User: What are the target and the starting antibody?

Advisor: The target is an antibiotic biosynthesis monooxygenase family protein from Cellvibrionaceae, possibly a single domain of it: MIHVLIERELADGMVSTYEQLLKGALRRSFVVSGFIAGEAYSDIDNPHKRILWCKWRSLEDWQRWFHSEERDSLLRQMRPMLIGNEKITVLEH

The starting binder is an antibody Fv, with heavy-chain and light-chain variable domains: VH: EVQLQQSGAELVRAGSSVKMSCKASGYTFTNYDINWVKQRPGQGLEWIGYIYPGGGYTKYNEKFKGKTTLTVDKSSSTAYMQLRSLTSEDSAVYFCARGLSPYGDDEGVYWGQGTTLTVSS VL: DIQMTQTTSSLSASLGDRVTISCRASQDIYRRLNWYQQKPDGTVSLLIYYANRLASGVPSRFSGSGSGTDYSLTISNLEQEDIATYFCQQDFVYPLTFGGGTKLEIK

Structure prediction before any mutation:
């Protein structure tokens, strides 16, 4: 069981577009092997700063998704909405 | 300190195969992609592909799919690139690199010193 | 594939000069543009990432700028150690692609 935290900063005017894309991606994630749950958060002090918390059955399942064509396609749509790079932290208990 | 140490220069005949190595140290080898890049004399750089040592996942530039095979040996922290059916157009310097990723890795980019390949007829 | 173009293949300048190297992408790359330095001995290192962010340990006389399709690297107060070939590279999408390089010579 692992947790993955993904930190993102949104470009101006991209909040609703990002939220729509992310909602669809999370809905489709239920069919991704090893995906358990995902929750999206906004920083209270900076609403353009977003955190996605994900729960995966294993590190291997996360890594398979990370290198998948599906994720590449999602990121191609998402990257125009972002300032800078995502920050990903992979945690285990 | 992150280091990528590549194997020495190669002189090989056209039509044969070659396998070169990239030994990693100073970080957890299984956690980062290893990219391979080709540089021909007086020309730019071409991205060949990557391998993720932790799972063996690969991605290849379509230009190189029939030419190259990327592998790893996790026990020795070493990545390998095999080139087959060599021609004079394969004569180049080949680099391995960590951190060339569209995923955005702020931990830096590290290059090996390069391996010179010369293909003779 | 995204084509990266550096129209100036070589550039000659004097010590202490300010030089600017240009790079153009065939489509918007949303500032996902890196600059690399290749020394005469073949050693390659990162200078700039995300168009204008300085890599760790890189002197502040290096700077990057640009957005959309047009990007540049500026070297102020040129030093002898800056003799190198400079490559731009996009990391927006696979395949990763590089510019043809700009060789800088000091005279």
């Amino acid at each position: 069981m692992i947790h993955v935290l993904i930190e993102r900063e949104l470009a101006d005017g991209m909040v609703s577009t990002y939220e729509q894309l992310l909602k669809g991606a999370l809905r489709r994630s239920f069919v991704v092997s090893g995906f358990i749950a995902g929750e999206a958060y906004s920083d209270i002090d900076n609403p353009h700063k977003r955190i996605l918390w994900c729960k995966w059955r294993s590190l291997e399942d996360w890594q398979r998704w990370f290198h998948s064509e599906e994720r590449d396609s999602l990121l191609r749509q998402m990257r125009p909405m972002l300032i800078g790079n995502e920050k990903i932290t992979v945690l285990e208990h | 300190e992150v280091q990528l140490q590549q194997s020495g220069a190669e002189l090989v005949r056209a039509g044969s195969s070659v396998k070169m190595s990239c030994k990693a140290s100073g970080y957890t080898f299984t956690n980062y992609d290893i990219n391979w890049v080709k540089q021909r004399p007086g020309q730019g750089l071409e991205w060949i592909g990557y391998i993720y040592p932790g799972g063996g996942y690969t991605k290849y530039n379509e230009k190189f799919k029939g030419k190259t095979t990327l592998t790893v040996d996790k026990s020795s922290s070493t990545a390998y690139m095999q080139l087959r059916s060599l021609t004079s157009e394969d004569s180049a310097v080949y680099f391995c690199a960590r951190g060339l990723s569209p995923y955005g890795d702020d931990e830096g980019v590290y290059w090996g010193q390069g391996t010179t390949l010369t293909v003779s007829s | 594939d995204i084509q990266m173009t550096q129209t100036t293949s070589s550039l000659s300048a004097s010590l202490g000069d300010r030089v600017t190297i240009s790079c153009r992408a065939s489509q918007d790359i949303y500032r996902r543009l890196n600059w690399y330095q290749q020394k005469p001995d073949g050693t390659v290192s990162l200078l700039i990432y995300y168009a204008n962010r300085l890599a760790s340990g890189v002197p502040s006389r290096f700077s990057g700028s640009g957005s959309g399709t047009d990007y540049s690297l500026t070297i102020s107060n040129l030093e002898q150690e800056d003799i190198a070939t400079y490559f731009c590279q996009q990391d927006f999408v696979y395949p990763l692609t590089f510019g043809g390089g700009t060789k800088l010579e000091i005279k």

Residues are numbered sequentially along each chain, without an antibody numbering scheme. Every structure and every effect on binding described here is computed, not measured.

User: Where does the antibody sit?

Advisor: It covers a helical stretch of the target, from about Gln63 to Pro80, and the following loop containing Gly84 and Asn85. Heavy-chain CDR-H1 and CDR-H2 gather around target His67, while CDR-H3 and the light-chain loops meet around target Arg79. This design is the first template, meaning the best design so far, on which each edit is made and judged.

User: What does heavy-chain Tyr50→Glu do?

Advisor: Computed binding goes down sharply. In the template, this CDR-H2 tyrosine packs against target His67. With glutamate, the antibody has no reliably predicted placement, so there are no new contacts to read. Replacing a broad ring with a charged group probably removes support for the histidine. The edit is dropped.

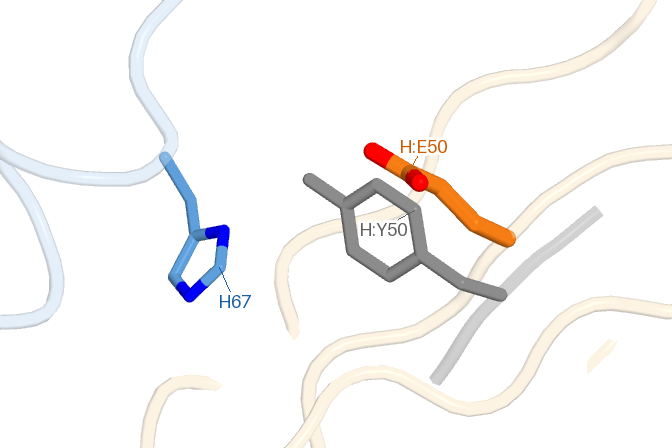
Heavy-chain Tyr50→Glu beside target His67, with the old side chain in gray, the new one in orange and target residues in blue. The close-ups each come from a single predicted structure, whose polar contacts are dashed; the discussion ignores those that don't recur across predictions.

User: And heavy-chain Tyr50→Asp?

Advisor: This variant is a far poorer predicted binder too, again with an uncertain pose, and Tyr50 stays. Neither acid substitutes for the ring against target His67. Lost packing and the cost of burying a charge are both plausible causes, and these variants cannot separate them.

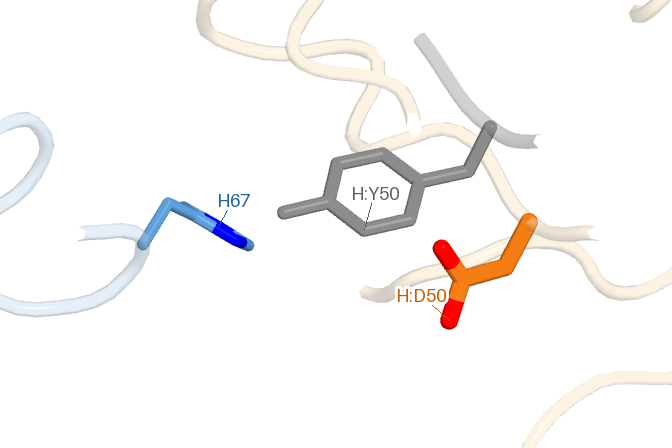
Heavy-chain Tyr50→Asp, shown with target His67.

User: What about heavy-chain Tyr103→Gly, in CDR-H3?

Advisor: It scores far above the template and replaces it. The tyrosine packs on target Phe66 and Leu75, whereas glycine only grazes Arg79 and Asn85. Meanwhile, light-chain Arg32 loses its close approach to the like charge of target Arg79 and gains hydrogen bonds to the backbone of Arg79 and Leu82. In this setting, removing the ring may let the neighboring light chain settle more comfortably, outweighing the lost packing.

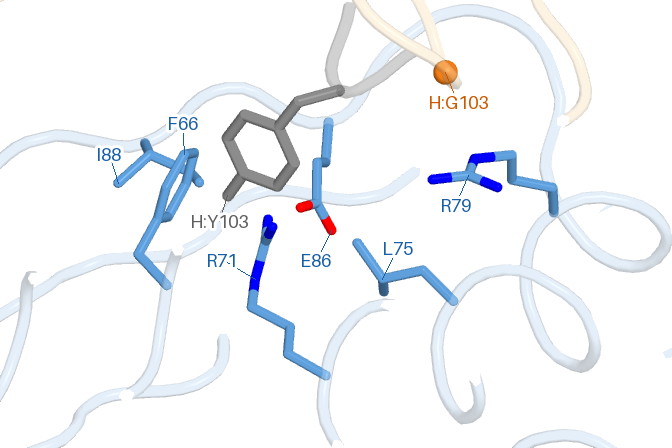
Heavy-chain Tyr103→Gly among target Phe66, Arg71, Leu75, Arg79, Glu86 and Ile88.

User: How does heavy-chain Asp105→Ser fare?

Advisor: The edit is expected to help, and it is carried forward. Aspartate and serine both make only glancing contact with target Asn85, so the contacts do not explain the gain. One possibility is that shedding a negative charge suits this acidic stretch of CDR-H3.

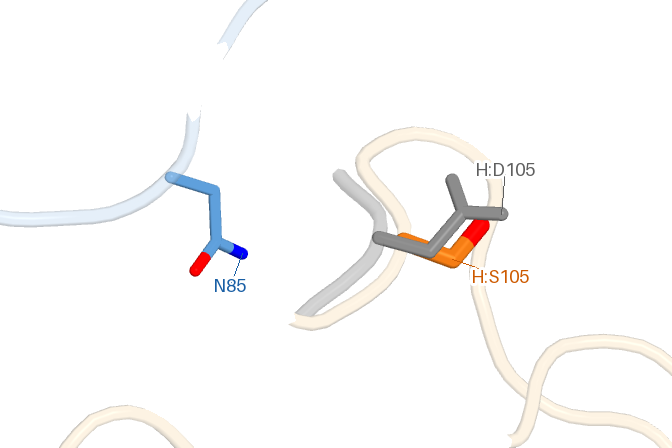
Heavy-chain Asp105→Ser near target Asn85.

User: What happens with heavy-chain Tyr52→Phe + light-chain Arg32→Tyr?

Advisor: Computed binding goes up, and the pair joins the template. Heavy-chain Phe52 packs on target Gln63 and His67 just as the tyrosine does. In CDR-L1, light-chain Arg32 packs on target Arg79 and hydrogen-bonds to the backbone of Arg79, Leu82 and Gly84. Tyr32 gives up the Leu82 bond, keeps the rest and adds packing on Gly84. Elsewhere, heavy-chain Tyr57 gains packing on target Gln63, and heavy-chain Asp106 packs on and hydrogen-bonds to Asn85.

A neutral ring seems a reasonable neighbor for a target arginine, but the edits arrive together, so neither can take the credit alone.

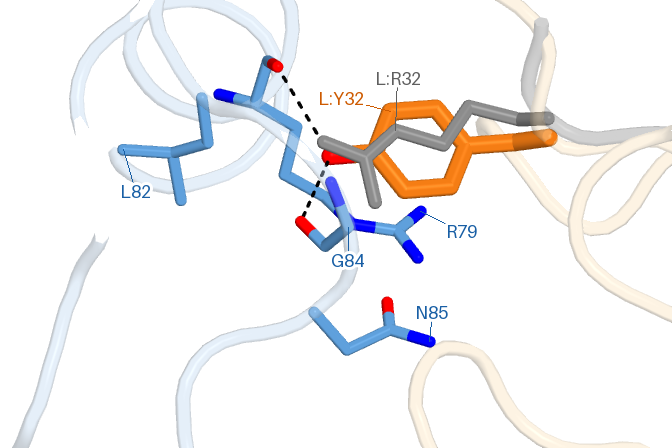
Light-chain Arg32→Tyr with target Arg79, Leu82, Gly84 and Asn85.

User: Does heavy-chain Ser105→Thr make a difference?

Advisor: Predicted binding is about the same. Threonine brushes target Asn85 as lightly as serine does, and its extra methyl group finds no new partner. The template keeps serine.

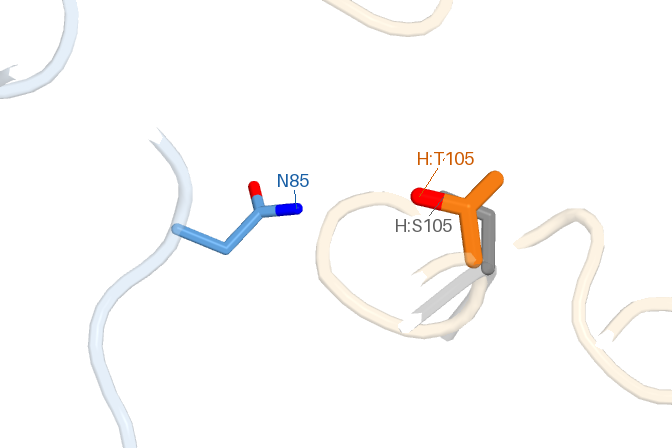
Heavy-chain Ser105→Thr next to target Asn85.

User: And heavy-chain Tyr57→Phe, in CDR-H2?

Advisor: It scores level with the template and is not adopted. Either ring lies against target Gln63, Arg64 and His67, which suggests that the hydroxyl contributes little. Around target Arg79, heavy-chain Pro102 gains packing while light-chain Asp91 loses its backbone hydrogen bond.

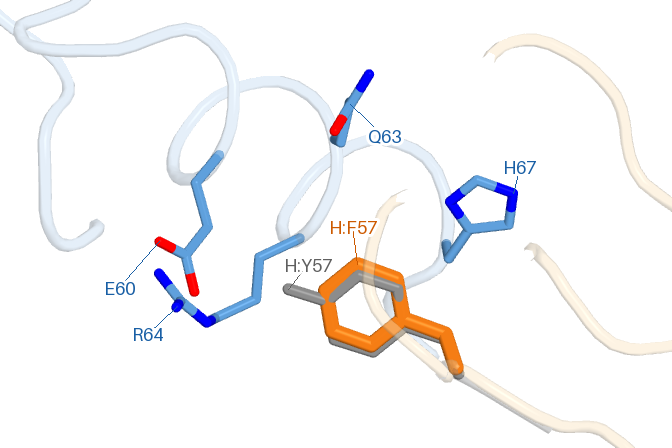
Heavy-chain Tyr57→Phe with target Glu60, Gln63, Arg64 and His67.

User: What does light-chain Asp91→Glu do?

Advisor: The edit is computed to be neutral, so Asp91 remains. This CDR-L3 residue hydrogen-bonds through its backbone to target Arg79. The longer glutamate keeps that bond and adds a salt bridge to the same arginine. The cost of stripping water from the charges and ordering a flexible side chain may cancel the attraction.

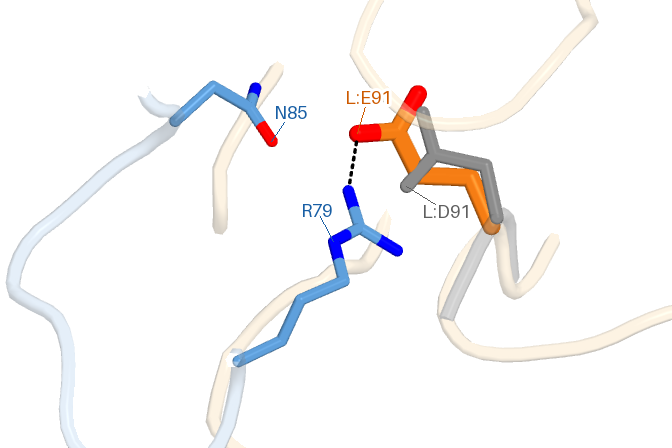
Light-chain Asp91→Glu near target Arg79 and Asn85.

User: What if heavy-chain Gly103→Tyr goes into the current template?

Advisor: Computed binding hardly moves, and glycine stays. The ring does not return to target Phe66 and Leu75. Where glycine only skims Arg79 and Asn85, tyrosine now packs on Leu59 and Val90 and hydrogen-bonds to Gln63. Heavy-chain Pro102 gains packing on target Phe66 and His67 and a backbone hydrogen bond to Trp62, while heavy-chain Asp106 loses its hold on Asn85.

The loop appears to trade one set of contacts for another. Glycine's earlier advantage therefore seems to depend on the surrounding sequence, which has since changed at heavy-chain 52 and 105 and light-chain 32.

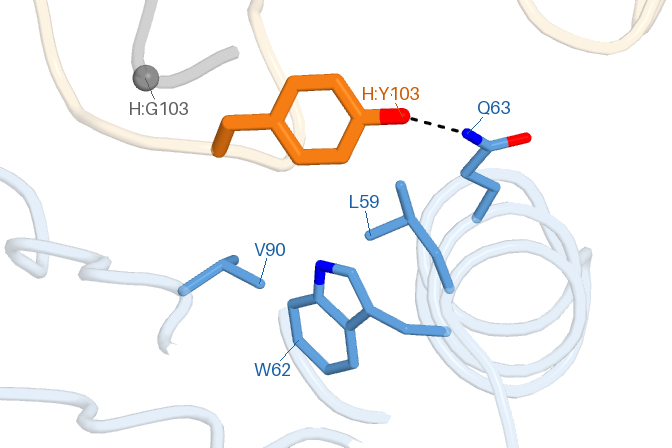
Heavy-chain Gly103→Tyr, with the old binder laid onto the new pose, beside target Leu59, Trp62, Gln63 and Val90.

User: How about light-chain Tyr32→Val?

Advisor: This edit is expected to hurt and is set aside. Valine still packs on target Arg79, but it loses tyrosine's packing on Gly84 and the hydrogen bonds to the backbone of Arg79 and Gly84. Light-chain Phe92 also loses its backbone bond to Arg79. A new bond from light-chain Tyr50 to the target's Leu82 backbone apparently cannot compensate for a short side chain with no polar tip.

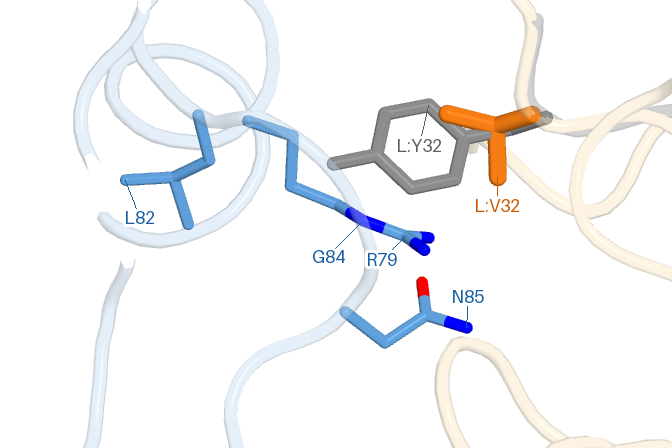
Light-chain Tyr32→Val with target Arg79, Leu82, Gly84 and Asn85.

User: And heavy-chain Ser105→Pro?

Advisor: It is neither a better nor a poorer predicted binder, so serine stays. Serine's faint touch on target Asn85 gives way to no consistent contact, and heavy-chain Asp106 stops packing on Asn85. That serine, threonine and proline perform alike fits the idea that the earlier gain comes from removing aspartate.

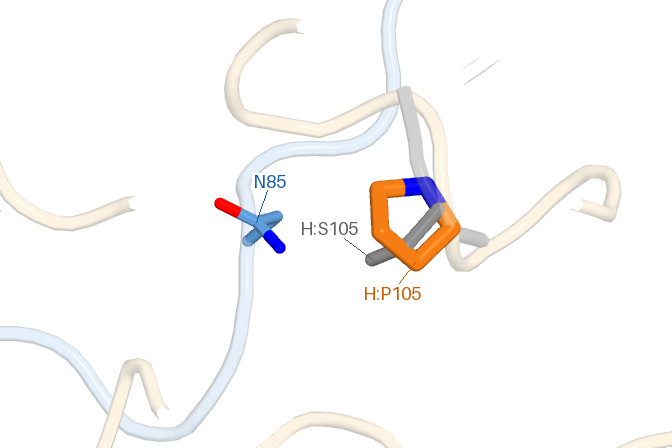
Heavy-chain Ser105→Pro, shown with target Asn85.

User: What comes of heavy-chain Phe52→Trp + Tyr57→Lys?

Advisor: The pair is computed to be unfavorable and is not kept. Trp52 retains phenylalanine's packing on target Gln63 and His67 and also reaches Arg64. Lys57 gives up tyrosine's packing on Gln63 and Arg64. It lies instead against His67 and Glu69, with a hydrogen bond to the His67 backbone and a salt bridge to Glu69. Heavy-chain Asn31 gains a hydrogen bond to target Gln63, but heavy-chain Tyr50 comes off His67.

Disturbing the aromatic group around His67 may cost more than the new polar contacts return, though the loss cannot be assigned to either edit alone.

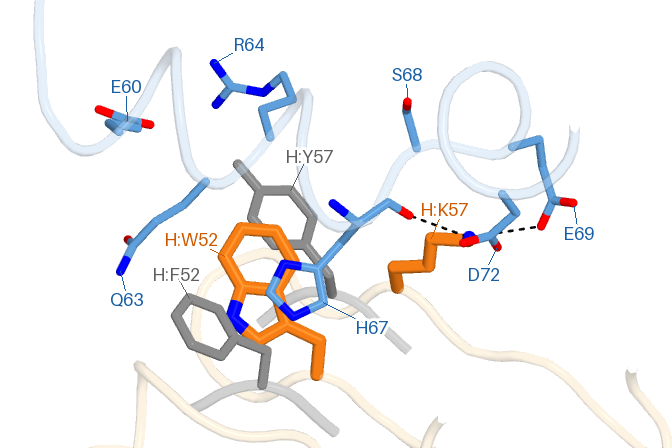
Heavy-chain Phe52→Trp + Tyr57→Lys with target Glu60, Gln63, Arg64, His67, Ser68, Glu69 and Asp72.

User: What about light-chain Phe92→Met, in CDR-L3?

Advisor: Predicted binding is essentially unchanged, and Phe92 is retained. Methionine preserves both the packing on target Arg79 and Pro80 and the backbone hydrogen bond to Arg79, so a flexible hydrophobic chain seems able to do the ring's job. Heavy-chain Pro102 gains packing on Arg79, and light-chain Asp91 loses its backbone bond there.

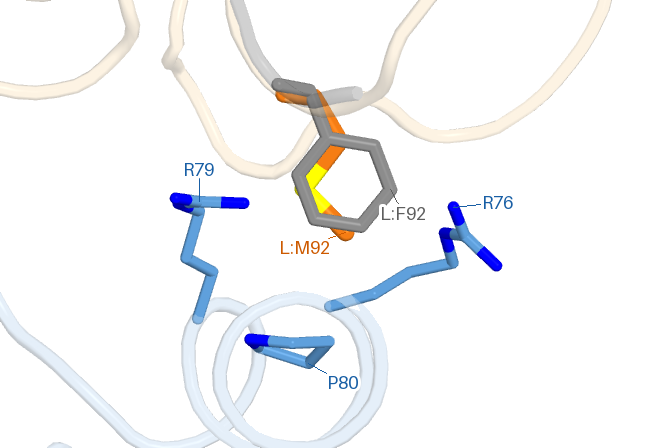
Light-chain Phe92→Met beside target Arg76, Arg79 and Pro80.

User: How does heavy-chain Tyr57→Trp compare?

Advisor: It scores about even with the template, which keeps tyrosine. The larger ring covers target Gln63, Arg64 and His67 as before and extends to Glu60. Once more, heavy-chain Pro102 picks up packing on target Arg79 as light-chain Asp91 loses its bond. The position appears to accept any of the aromatic rings tried, without rewarding extra size.

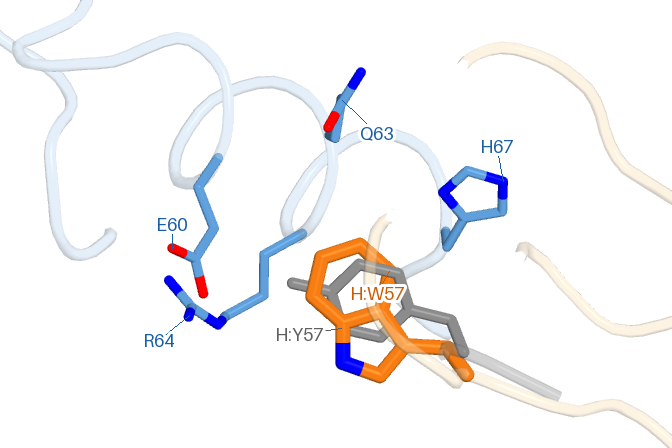
Heavy-chain Tyr57→Trp with target Glu60, Gln63, Arg64 and His67.

User: And light-chain Tyr32→Leu?

Advisor: Computed binding goes down, and the edit is discarded. Like valine, leucine packs on target Arg79 but loses the Gly84 packing and the hydrogen bonds to the backbone of Arg79 and Gly84. Hydrophobic bulk alone seems insufficient where the target offers exposed backbone to bond with.

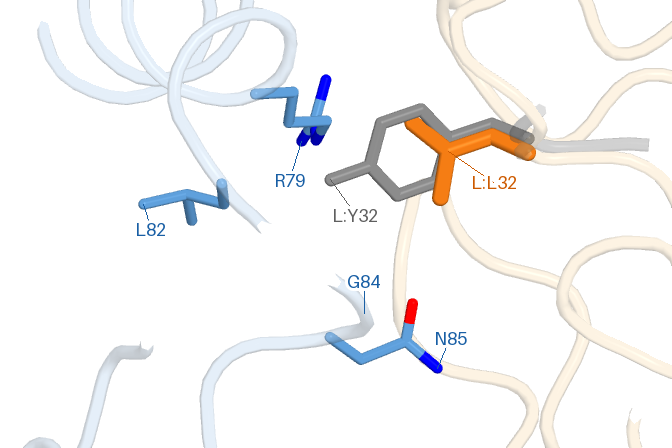
Light-chain Tyr32→Leu among target Arg79, Leu82, Gly84 and Asn85.

User: Which design is best overall?

Advisor: It carries heavy-chain Tyr52→Phe + Tyr103→Gly + Asp105→Ser and light-chain Arg32→Tyr. It is a far better predicted binder than the starting antibody, and its interface is modelled with confidence.

Its sequence is: VH: EVQLQQSGAELVRAGSSVKMSCKASGYTFTNYDINWVKQRPGQGLEWIGYIFPGGGYTKYNEKFKGKTTLTVDKSSSTAYMQLRSLTSEDSAVYFCARGLSPGGSDEGVYWGQGTTLTVSS VL: DIQMTQTTSSLSASLGDRVTISCRASQDIYRYLNWYQQKPDGTVSLLIYYANRLASGVPSRFSGSGSGTDYSLTISNLEQEDIATYFCQQDFVYPLTFGGGTKLEIK

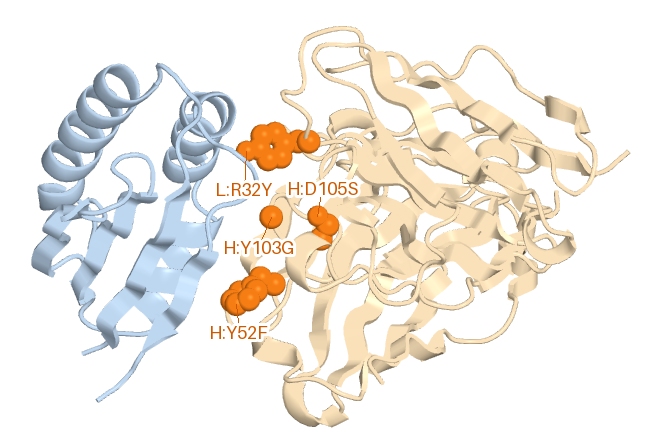
The whole final complex, with the target in pale blue, the binder in pale orange and the side chains that differ from the start as orange spheres.

User: So what does this target want from a binder?

Advisor: Around target Gln63, Arg64 and His67, the predictions favor a group of aromatic rings: heavy-chain Tyr50, Phe52, and tyrosine, phenylalanine or tryptophan at 57. Heavy-chain Asp33 hydrogen-bonds to His67, and heavy-chain Lys59 forms salt bridges with Glu69 and Asp72, though neither is tested by an edit.

From target Arg79 to Gly84, they favor a residue at light-chain 32 that both packs and hydrogen-bonds to the backbone, as tyrosine does. Light-chain 92 can be phenylalanine or methionine against Arg79 and Pro80, and light-chain 91 can be either acid. In CDR-H3, they favor an uncharged residue at heavy-chain 105, next to Asp106, which engages target Asn85. Glycine suits heavy-chain 103, although tyrosine does as well once the other edits are present.

The predictions argue against acids at heavy-chain 50, valine or leucine at light-chain 32, and heavy-chain Trp52 combined with Lys57. An extra salt bridge or a larger ring does not by itself bring better computed binding at this site.